The target is a response regulator transcription factor from Micrococcales.

Target sequence: MTRLLLADQADPAVRPSAWELTPRERDVLVCLRSSLTTEEIAASMFLSINTIKTHIRAIYRKLGVSGRREAVRSGVERGLV

Starting antibody Fv, numbered sequentially along each chain: VH: EVQLLESGGDLIQPGGSLRLSCAASGVTSSIDQTSWVRQAPGKGLEWVSIIWVDILIYYADSVKGRFTISRDNSKNTLYLQMHSLRAEDTAVYYCARALSSQKVLVWGKGTTVTVSS VL: DIVMTQSPSFLSASVGDRVTITCRASQGIDNYEAWYQQKPGKAPKLLIQAELGPQSGVPSRFSGSGSGTEFTLTISSLQPEDFATYYCQQDYSYPWTFGQGTKVEIK

The predicted pose of the binder on its target:
């Protein structure tokens, strides 16, 4: 809910702060909730594996976590996914 | 290879309802992104809706609240349920599918919706 | 919504010409941009995604460049089968939006 509403209501002139997930980082976080591998996430998003890894690192840094399960848990707790 | 075939387009009066279907044949995956894109006569392309990973669903503002995208992976079919149709919904409706395993975007042939009195 | 603005909207060219179409996003979209070709009466076809490059089977005369807000599609030597309408699209933020299209016709 919150993630989708933020994406829908984004002001074209406003950019995410350094500590907020970008729209595509939020999409990646949604995919991390699934059983998809990193390779499958990259394929489903039409992105290179290196780009997905960059997004994942950014998500972990912004959420203050070190792994996938923690990222998903944090995302659920914050209402991001 | 993978082919998409849309159906359900019709001539209908304003306020009416239609359900579009997009059947996929060939090897597909439940993680494929699937979308509806429409094109009004003589006009450009307009993204309408996307469904992906079962919980990521988006709609264009012009159709939000009136259209519902869904899919049935067991039938390999994408749906667009349309309610409260308006003249401006008149268009050819294409389905598009991003094949995750092949990194290819496939389009259907389109189905025509005409909303007029 | 992110507005994608193409230039030119219409282009008349001869076989063998180099054709360049530009697309500007109303905000930064990194490299989340794509180019589509559409012939009359047919569905669009994805040519190039800025992240991944040309799709399989796309002739080498098609190339894309740019990032951020400015993107270009170049056809190095126009062929008879290239007369079509071209659209750019962003998939950075929902709703995903297309440019208004560029129709390329035979001179």
């Amino acid at each position: 809910m919150t993630r989708l509403l933020l994406a829908d209501q984004a002001d074209p002139a406003v950019r995410p702060s350094a500590w907020e997930l970008t729209p595509r980082e939020r999409d990646v976080l949604v995919c991390l909730r699934s059983s998809l591998t990193t390779e499958e996430i990259a394929a489903s998003m039409f992105l290179s594996i290196n780009t997905i890894k960059t997004h994942i690192r950014a998500i972990y840094r912004k959420l203050g976590v070190s792994g996938r399960r923690e990222a998903v848990r944090s995302g659920v707790e914050r209402g991001l996914v | 290879e993978v082919q998409l075939l849309e159906s359900g387009g019709d001539l209908i009066q304003p306020g009416g309802s239609l359900r579009l279907s997009c059947a996929a044949s060939g090897v597909t995956s439940s993680i494929d992104q699937t979308s509806w894109v429409r094109q009004a006569p003589g006009k450009g392309l307009e993204w309408v809706s996307i469904i992906w990973v079962d919980i990521l669903i988006y709609y264009a503002d012009s159709v939000k609240g009136r259209f519902t995208i869904s899919r049935d992976n067991s039938k390999n079919t994408l749906y667009l349920q349309m309610h409260s149709l308006r003249a401006e919904d008149t268009a050819v409706y294409y389905c598009a599918r991003a094949l995750s395993s092949q990194k290819v975007l496939v389009w259907g042939k389109g189905t025509t919706v005409t909303v007029s009195s | 919504d992110i507005v994608m603005t193409q230039s030119p909207s219409f282009l008349s060219a001869s076989v063998g010409d180099r054709v360049t179409i530009t697309c500007r996003a109303s905000q930064g979209i990194d490299n989340y941009e794509a180019w589509y070709q559409q012939k009359p009466g047919k569905a669009p076809k994805l040519l190039i995604q800025a992240e991944l490059g040309p799709q399989s089977g796309v002739p080498s005369r098609f190339s894309g460049s740019g990032s951020g807000t400015e993107f270009t599609l170049t056809i190095s030597s126009l062929q008879p089968e290239d007369f079509a309408t071209y659209y750019c699209q962003q998939d950075y933020s929902y709703p995903w939006t297309f440019g208004q299209g560029t129709k390329v016709e035979i001179k």

All the structures and effects that follow are predicted by models, and none has been checked by experiment.

## Round 1: Light-chain Y32F

We begin in CDR-L1, where light-chain Y32 packs against the target's R24 and L47 and hydrogen-bonds to its H55. Removing the hydroxyl with Y32F is predicted to impair binding. Phenylalanine keeps only the R24 contact, and light-chain E51 loses its hydrogen bond to the target's S48 backbone. The hydroxyl probably helps position this whole corner.

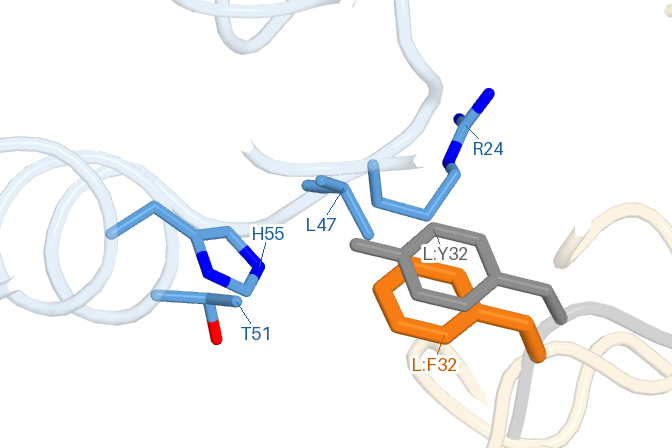
Light-chain Y32F near target R24, L47, T51 and H55, with the old side chain gray, the new one orange and target residues blue. Each close-up shows one of several predicted models, with close polar atoms joined by dashes; the discussion ignores those that don't recur across predictions.

## Round 2: Light-chain Y32W

What about a larger ring in place of that same tyrosine? Y32W is expected to hurt. Tryptophan packs on target R24 and H55, but the H55 hydrogen bond and L47 contact disappear, as do light-chain E51's bonds to target S48. Aromatic character alone seems insufficient here.

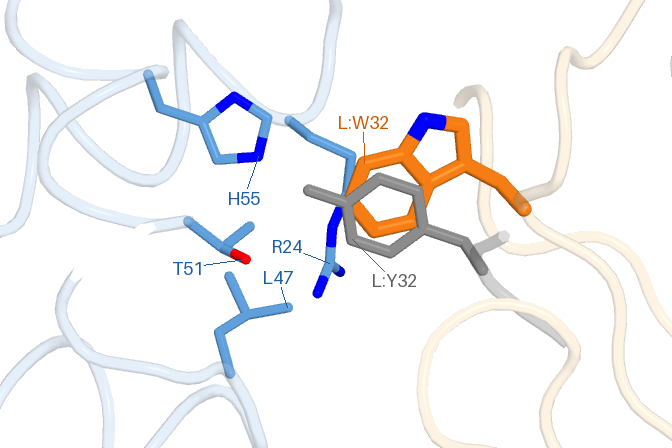
Light-chain Y32W with target R24, L47, T51 and H55.

## Round 3: Heavy-chain V104K

Heavy-chain V104, in CDR-H3, only grazes the target's F46. V104K is predicted to stabilize the complex, and it enters the running best. The lysine is just as peripheral, so the contacts do not explain the gain.

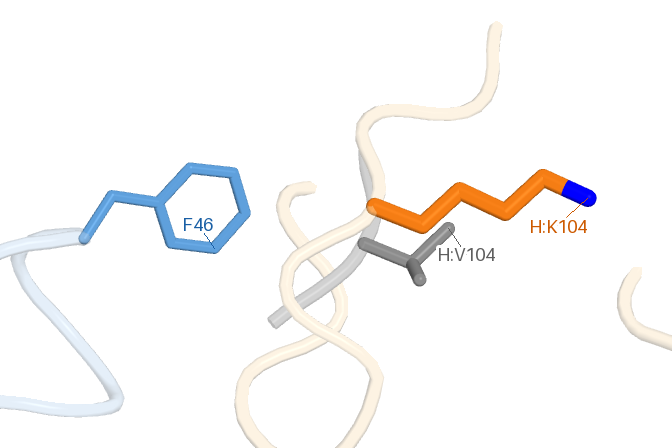
Heavy-chain V104K beside target F46.

## Round 4: Light-chain D91R

Light-chain D91, in CDR-L3, forms a salt bridge with target R24 in the starting model but hardly meets it in the running best. Reversing the charge with D91R is expected to make little difference, and we keep aspartate. Arginine also just brushes R24, suggesting that the charge pairing matters little.

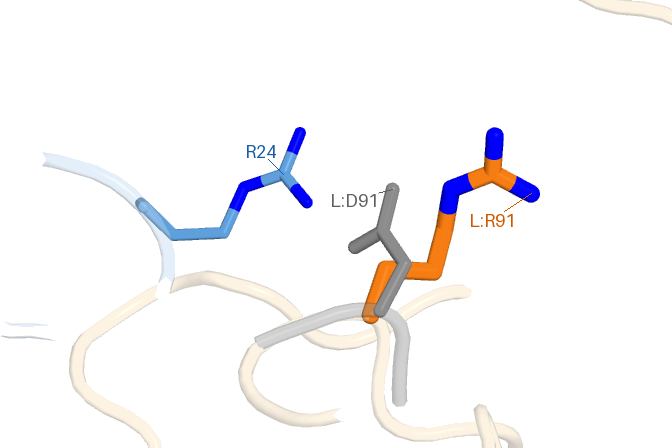
Light-chain D91R beside target R24.

## Round 5: Light-chain D30S

Light-chain D30, in CDR-L1, has no lasting contact with the target. D30S leaves predicted binding about the same and is not kept. Serine makes no steady contact either, as we might expect outside the interface.

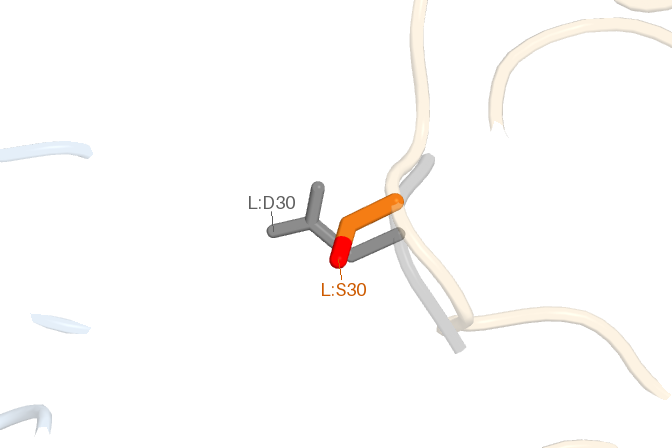
Light-chain D30S, with no target residue close enough to draw.

## Round 6: Heavy-chain I55M + S100A + L105E

Now three heavy-chain substitutions come together. I55, in CDR-H2, packs on target V30; in CDR-H3, S100 rests on target A43 and L105 skims target F46. The combination is predicted to improve binding and becomes the running best.

M55 now packs on target R33, A100 keeps the A43 contact, and E105 remains marginal. Methionine's reach may be useful, and alanine may suit its small nonpolar neighbor, but we cannot credit any one substitution.

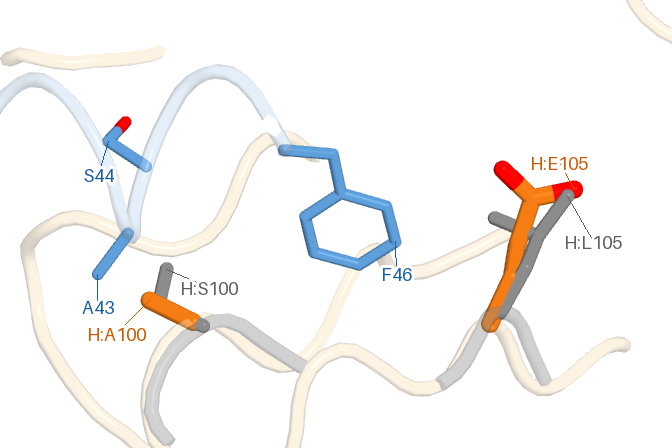
Heavy-chain S100A + L105E with target A43, S44 and F46.

## Round 7: Heavy-chain L99W

Heavy-chain L99, also in CDR-H3, makes only glancing contact with target F46. L99W is predicted to destabilize the complex substantially.

Tryptophan gets no better hold on F46, and contacts shift elsewhere. Heavy-chain A100 and light-chain L46 gain packing on F46, while heavy-chain I31, heavy-chain Q33 and light-chain Y94 lose interactions with target L36, S44 and D27, respectively. The bulky ring may force its neighbors to rearrange.

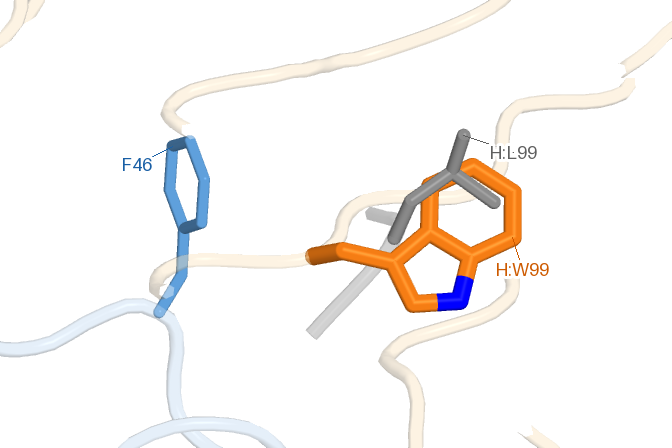
Heavy-chain L99W near target F46, with the old binder laid onto the new pose.

## Round 8: Heavy-chain Q33L + L56M and light-chain D91E

Heavy-chain Q33, in CDR-H1, hydrogen-bonds to the target's S44 backbone, and heavy-chain L56, in CDR-H2, packs on target D27 and V30. Light-chain D91 now bonds to target R24 through its own backbone. Together, the substitutions are expected to hurt.

M56 and E91 preserve those contacts, but leucine at 33 cannot make the side-chain hydrogen bond, and heavy-chain W52 loses its packing on D27. Either loss could contribute, though this round cannot separate the causes.

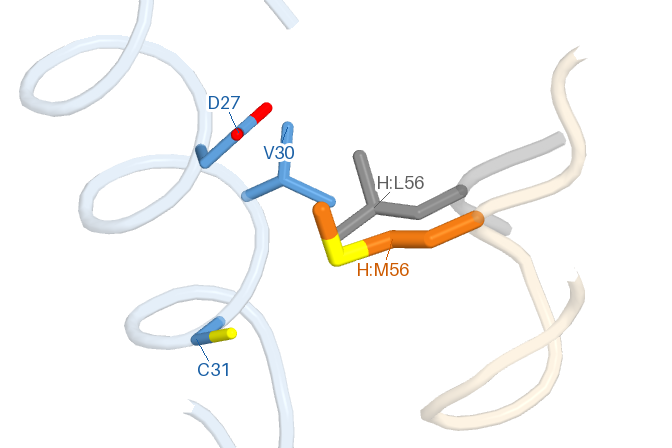
Heavy-chain L56M with target D27, V30 and C31.

## Round 9: Heavy-chain I31K

Heavy-chain I31, in CDR-H1, packs on target L36, E40 and S44, and its backbone hydrogen-bonds to S44. I31K is predicted to impair binding severely. Lysine keeps the backbone bond and the packing on L36 and E40, but no longer packs on S44 and forms no salt bridge with E40. This patch apparently prefers a branched, nonpolar side chain, despite the nearby acid.

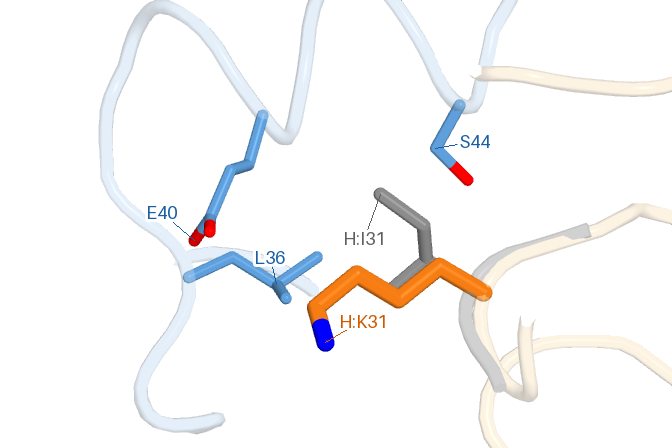
Heavy-chain I31K with target L36, E40 and S44.

## Round 10: Heavy-chain M55E and light-chain D91Y + Y92K

Heavy-chain M55 lies against target R33. In CDR-L3, light-chain D91 has its backbone bond to target R24, and Y92 packs on target P23. Replacing all three is expected to hurt badly.

E55 gains a salt bridge with R33, but the pose shifts, and Y91 and K92 make only faint contact. Light-chain S93 also leaves P23, and heavy-chain I31 leaves target E40. The new charge pair probably cannot repay the lost packing.

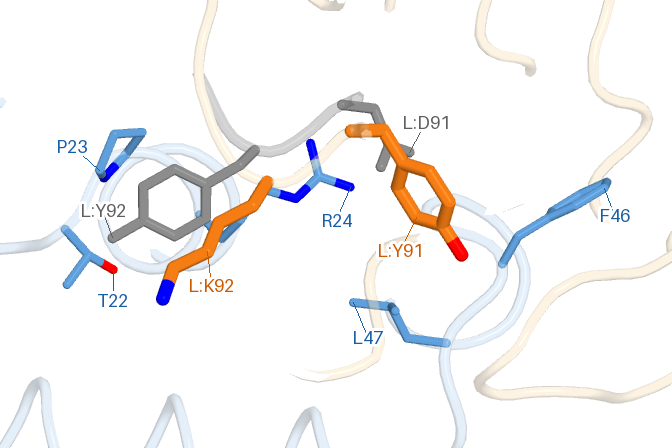
Light-chain D91Y + Y92K with target T22, P23, R24, F46 and L47.

## Round 11: Heavy-chain L56E

We return to heavy-chain L56, resting on target D27 and V30. L56E is predicted to destabilize the complex greatly. No reliable pose emerges, so we cannot read off new contacts. Plausibly, glutamate is repelled by D27 and is a poor partner for nonpolar V30.

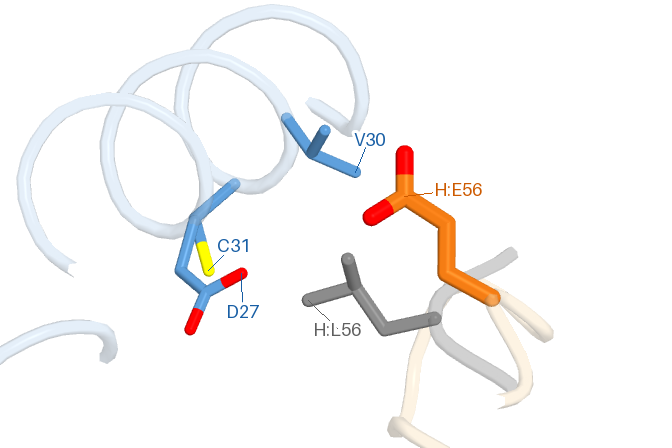
Heavy-chain L56E laid onto the earlier design's pose, near target D27, V30 and C31.

## Round 12: Heavy-chain W52I

Heavy-chain W52, in CDR-H2, spreads across target D27, C31, S44 and M45. The smaller side chain of W52I is expected to help, and it joins the running best.

Isoleucine keeps only the S44 contact. Heavy-chain I31 loses target L36, and heavy-chain Q33 loses its S44 hydrogen bond, which therefore seems dispensable here. Meanwhile, heavy-chain M55 gains packing on target V30 and S34, and light-chain E51 on target T51. Removing the large ring may let the neighboring residues settle more closely.

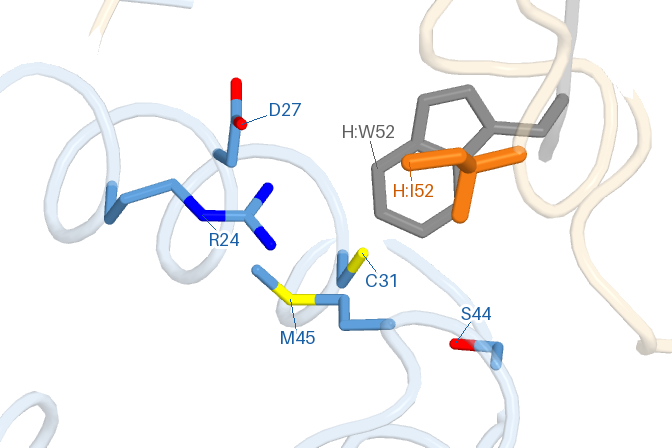
Heavy-chain W52I with target R24, D27, C31, S44 and M45.

## Round 13: Light-chain S93N

Light-chain S93, in CDR-L3, packs on target P23. Predicted binding is essentially unchanged by S93N, so serine stays. Asparagine makes the same contact, suggesting that either small polar residue will do.

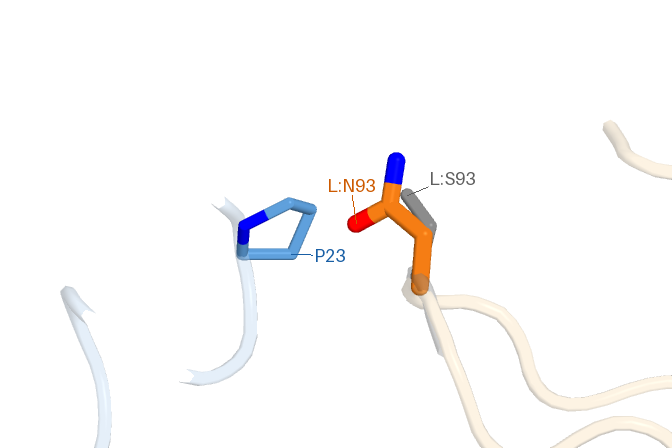
Light-chain S93N beside target P23.

## Round 14: Light-chain Y32D + E51A + L52S

Light-chain Y32 packs on target R24, L47 and H55 and hydrogen-bonds to H55. In CDR-L2, E51 packs on target L47 and T51 and hydrogen-bonds to S48 and T51, while L52 covers target F46 and S48. This set of substitutions is predicted to impair binding sharply.

D32 trades the tyrosine's contacts for a salt bridge with R24, and neither A51 nor S52 holds the target steadily. Dismantling this network likely explains the loss, though we cannot apportion it.

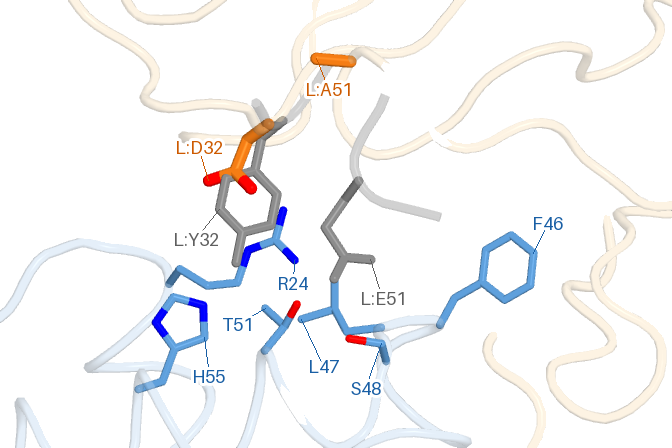
Light-chain Y32D + E51A with target R24, F46, L47, S48, T51 and H55.

## Round 15: Heavy-chain Y58F + A98L + K104V

Heavy-chain Y58, in CDR-H2, hydrogen-bonds to target D27. In CDR-H3, A98 packs on target F46, while K104, which here reverts to valine, just brushes it. The trio is expected to hurt a great deal.

F58 loses the hydrogen bond, and V104 has no steady contact. L98 still packs on F46, but light-chain Q55 is replaced there by light-chain L46, and heavy-chain I52 loses target S44. The missing hydroxyl, crowding around F46 and the reversal of round 3 could each contribute.

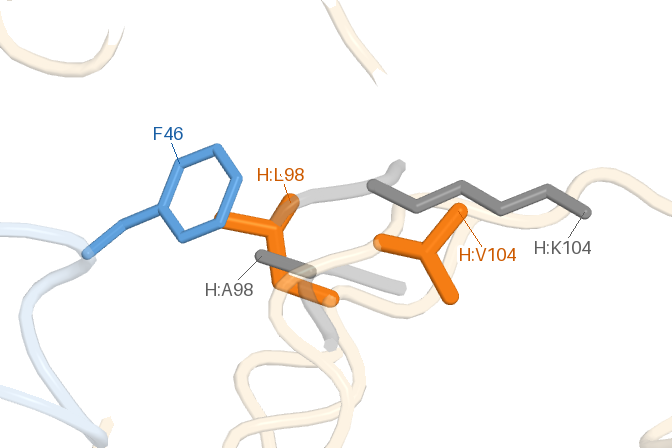
Heavy-chain A98L + K104V beside target F46.

## What the target wants

The best design overall comes from round 12 and carries heavy-chain W52I + I55M + S100A + V104K + L105E, with the light chain unchanged. It is predicted to bind far better than the starting antibody, with a confidently modelled interface.

Final sequence: VH: EVQLLESGGDLIQPGGSLRLSCAASGVTSSIDQTSWVRQAPGKGLEWVSIIIVDMLIYYADSVKGRFTISRDNSKNTLYLQMHSLRAEDTAVYYCARALASQKKEVWGKGTTVTVSS VL: DIVMTQSPSFLSASVGDRVTITCRASQGIDNYEAWYQQKPGKAPKLLIQAELGPQSGVPSRFSGSGSGTEFTLTISSLQPEDFATYYCQQDYSYPWTFGQGTKVEIK

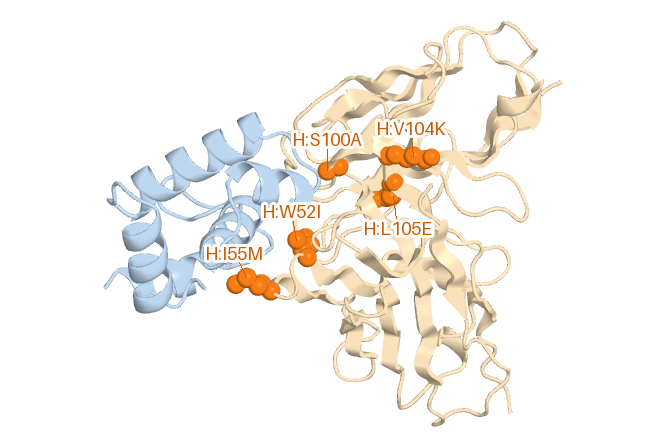
The final complex, with the target pale blue, the binder pale orange and side chains that differ from the start as orange spheres.

On the light chain, the predictions favor tyrosine at 32, packing on target R24 and L47 with its hydroxyl toward H55. They also favor keeping E51's hydrogen bonds to target S48 and T51, L52 against target F46, and Y92 against target P23, although those residues were only changed in groups. Light-chain 30 and 93 look more forgiving, and 91 tolerates a charge reversal.

On the heavy chain, they favor nonpolar side chains of moderate size: isoleucine at 31 and 52 around target S44, and leucine at 56 against target D27 and V30. With less direct evidence, they support methionine at 55 along target V30, R33 and S34, a hydroxyl at 58 for D27, and alanines at 98 and 100 against target F46 and A43. Lysine at 104 is favored for reasons the contacts leave open.

Finally, the predictions argue against tryptophan at heavy-chain 52 or 99 or light-chain 32, and against lysine at heavy-chain 31 or glutamate at heavy-chain 56. On this target, they favor preserving close packing and well-placed hydrogen bonds over trading them for a salt bridge.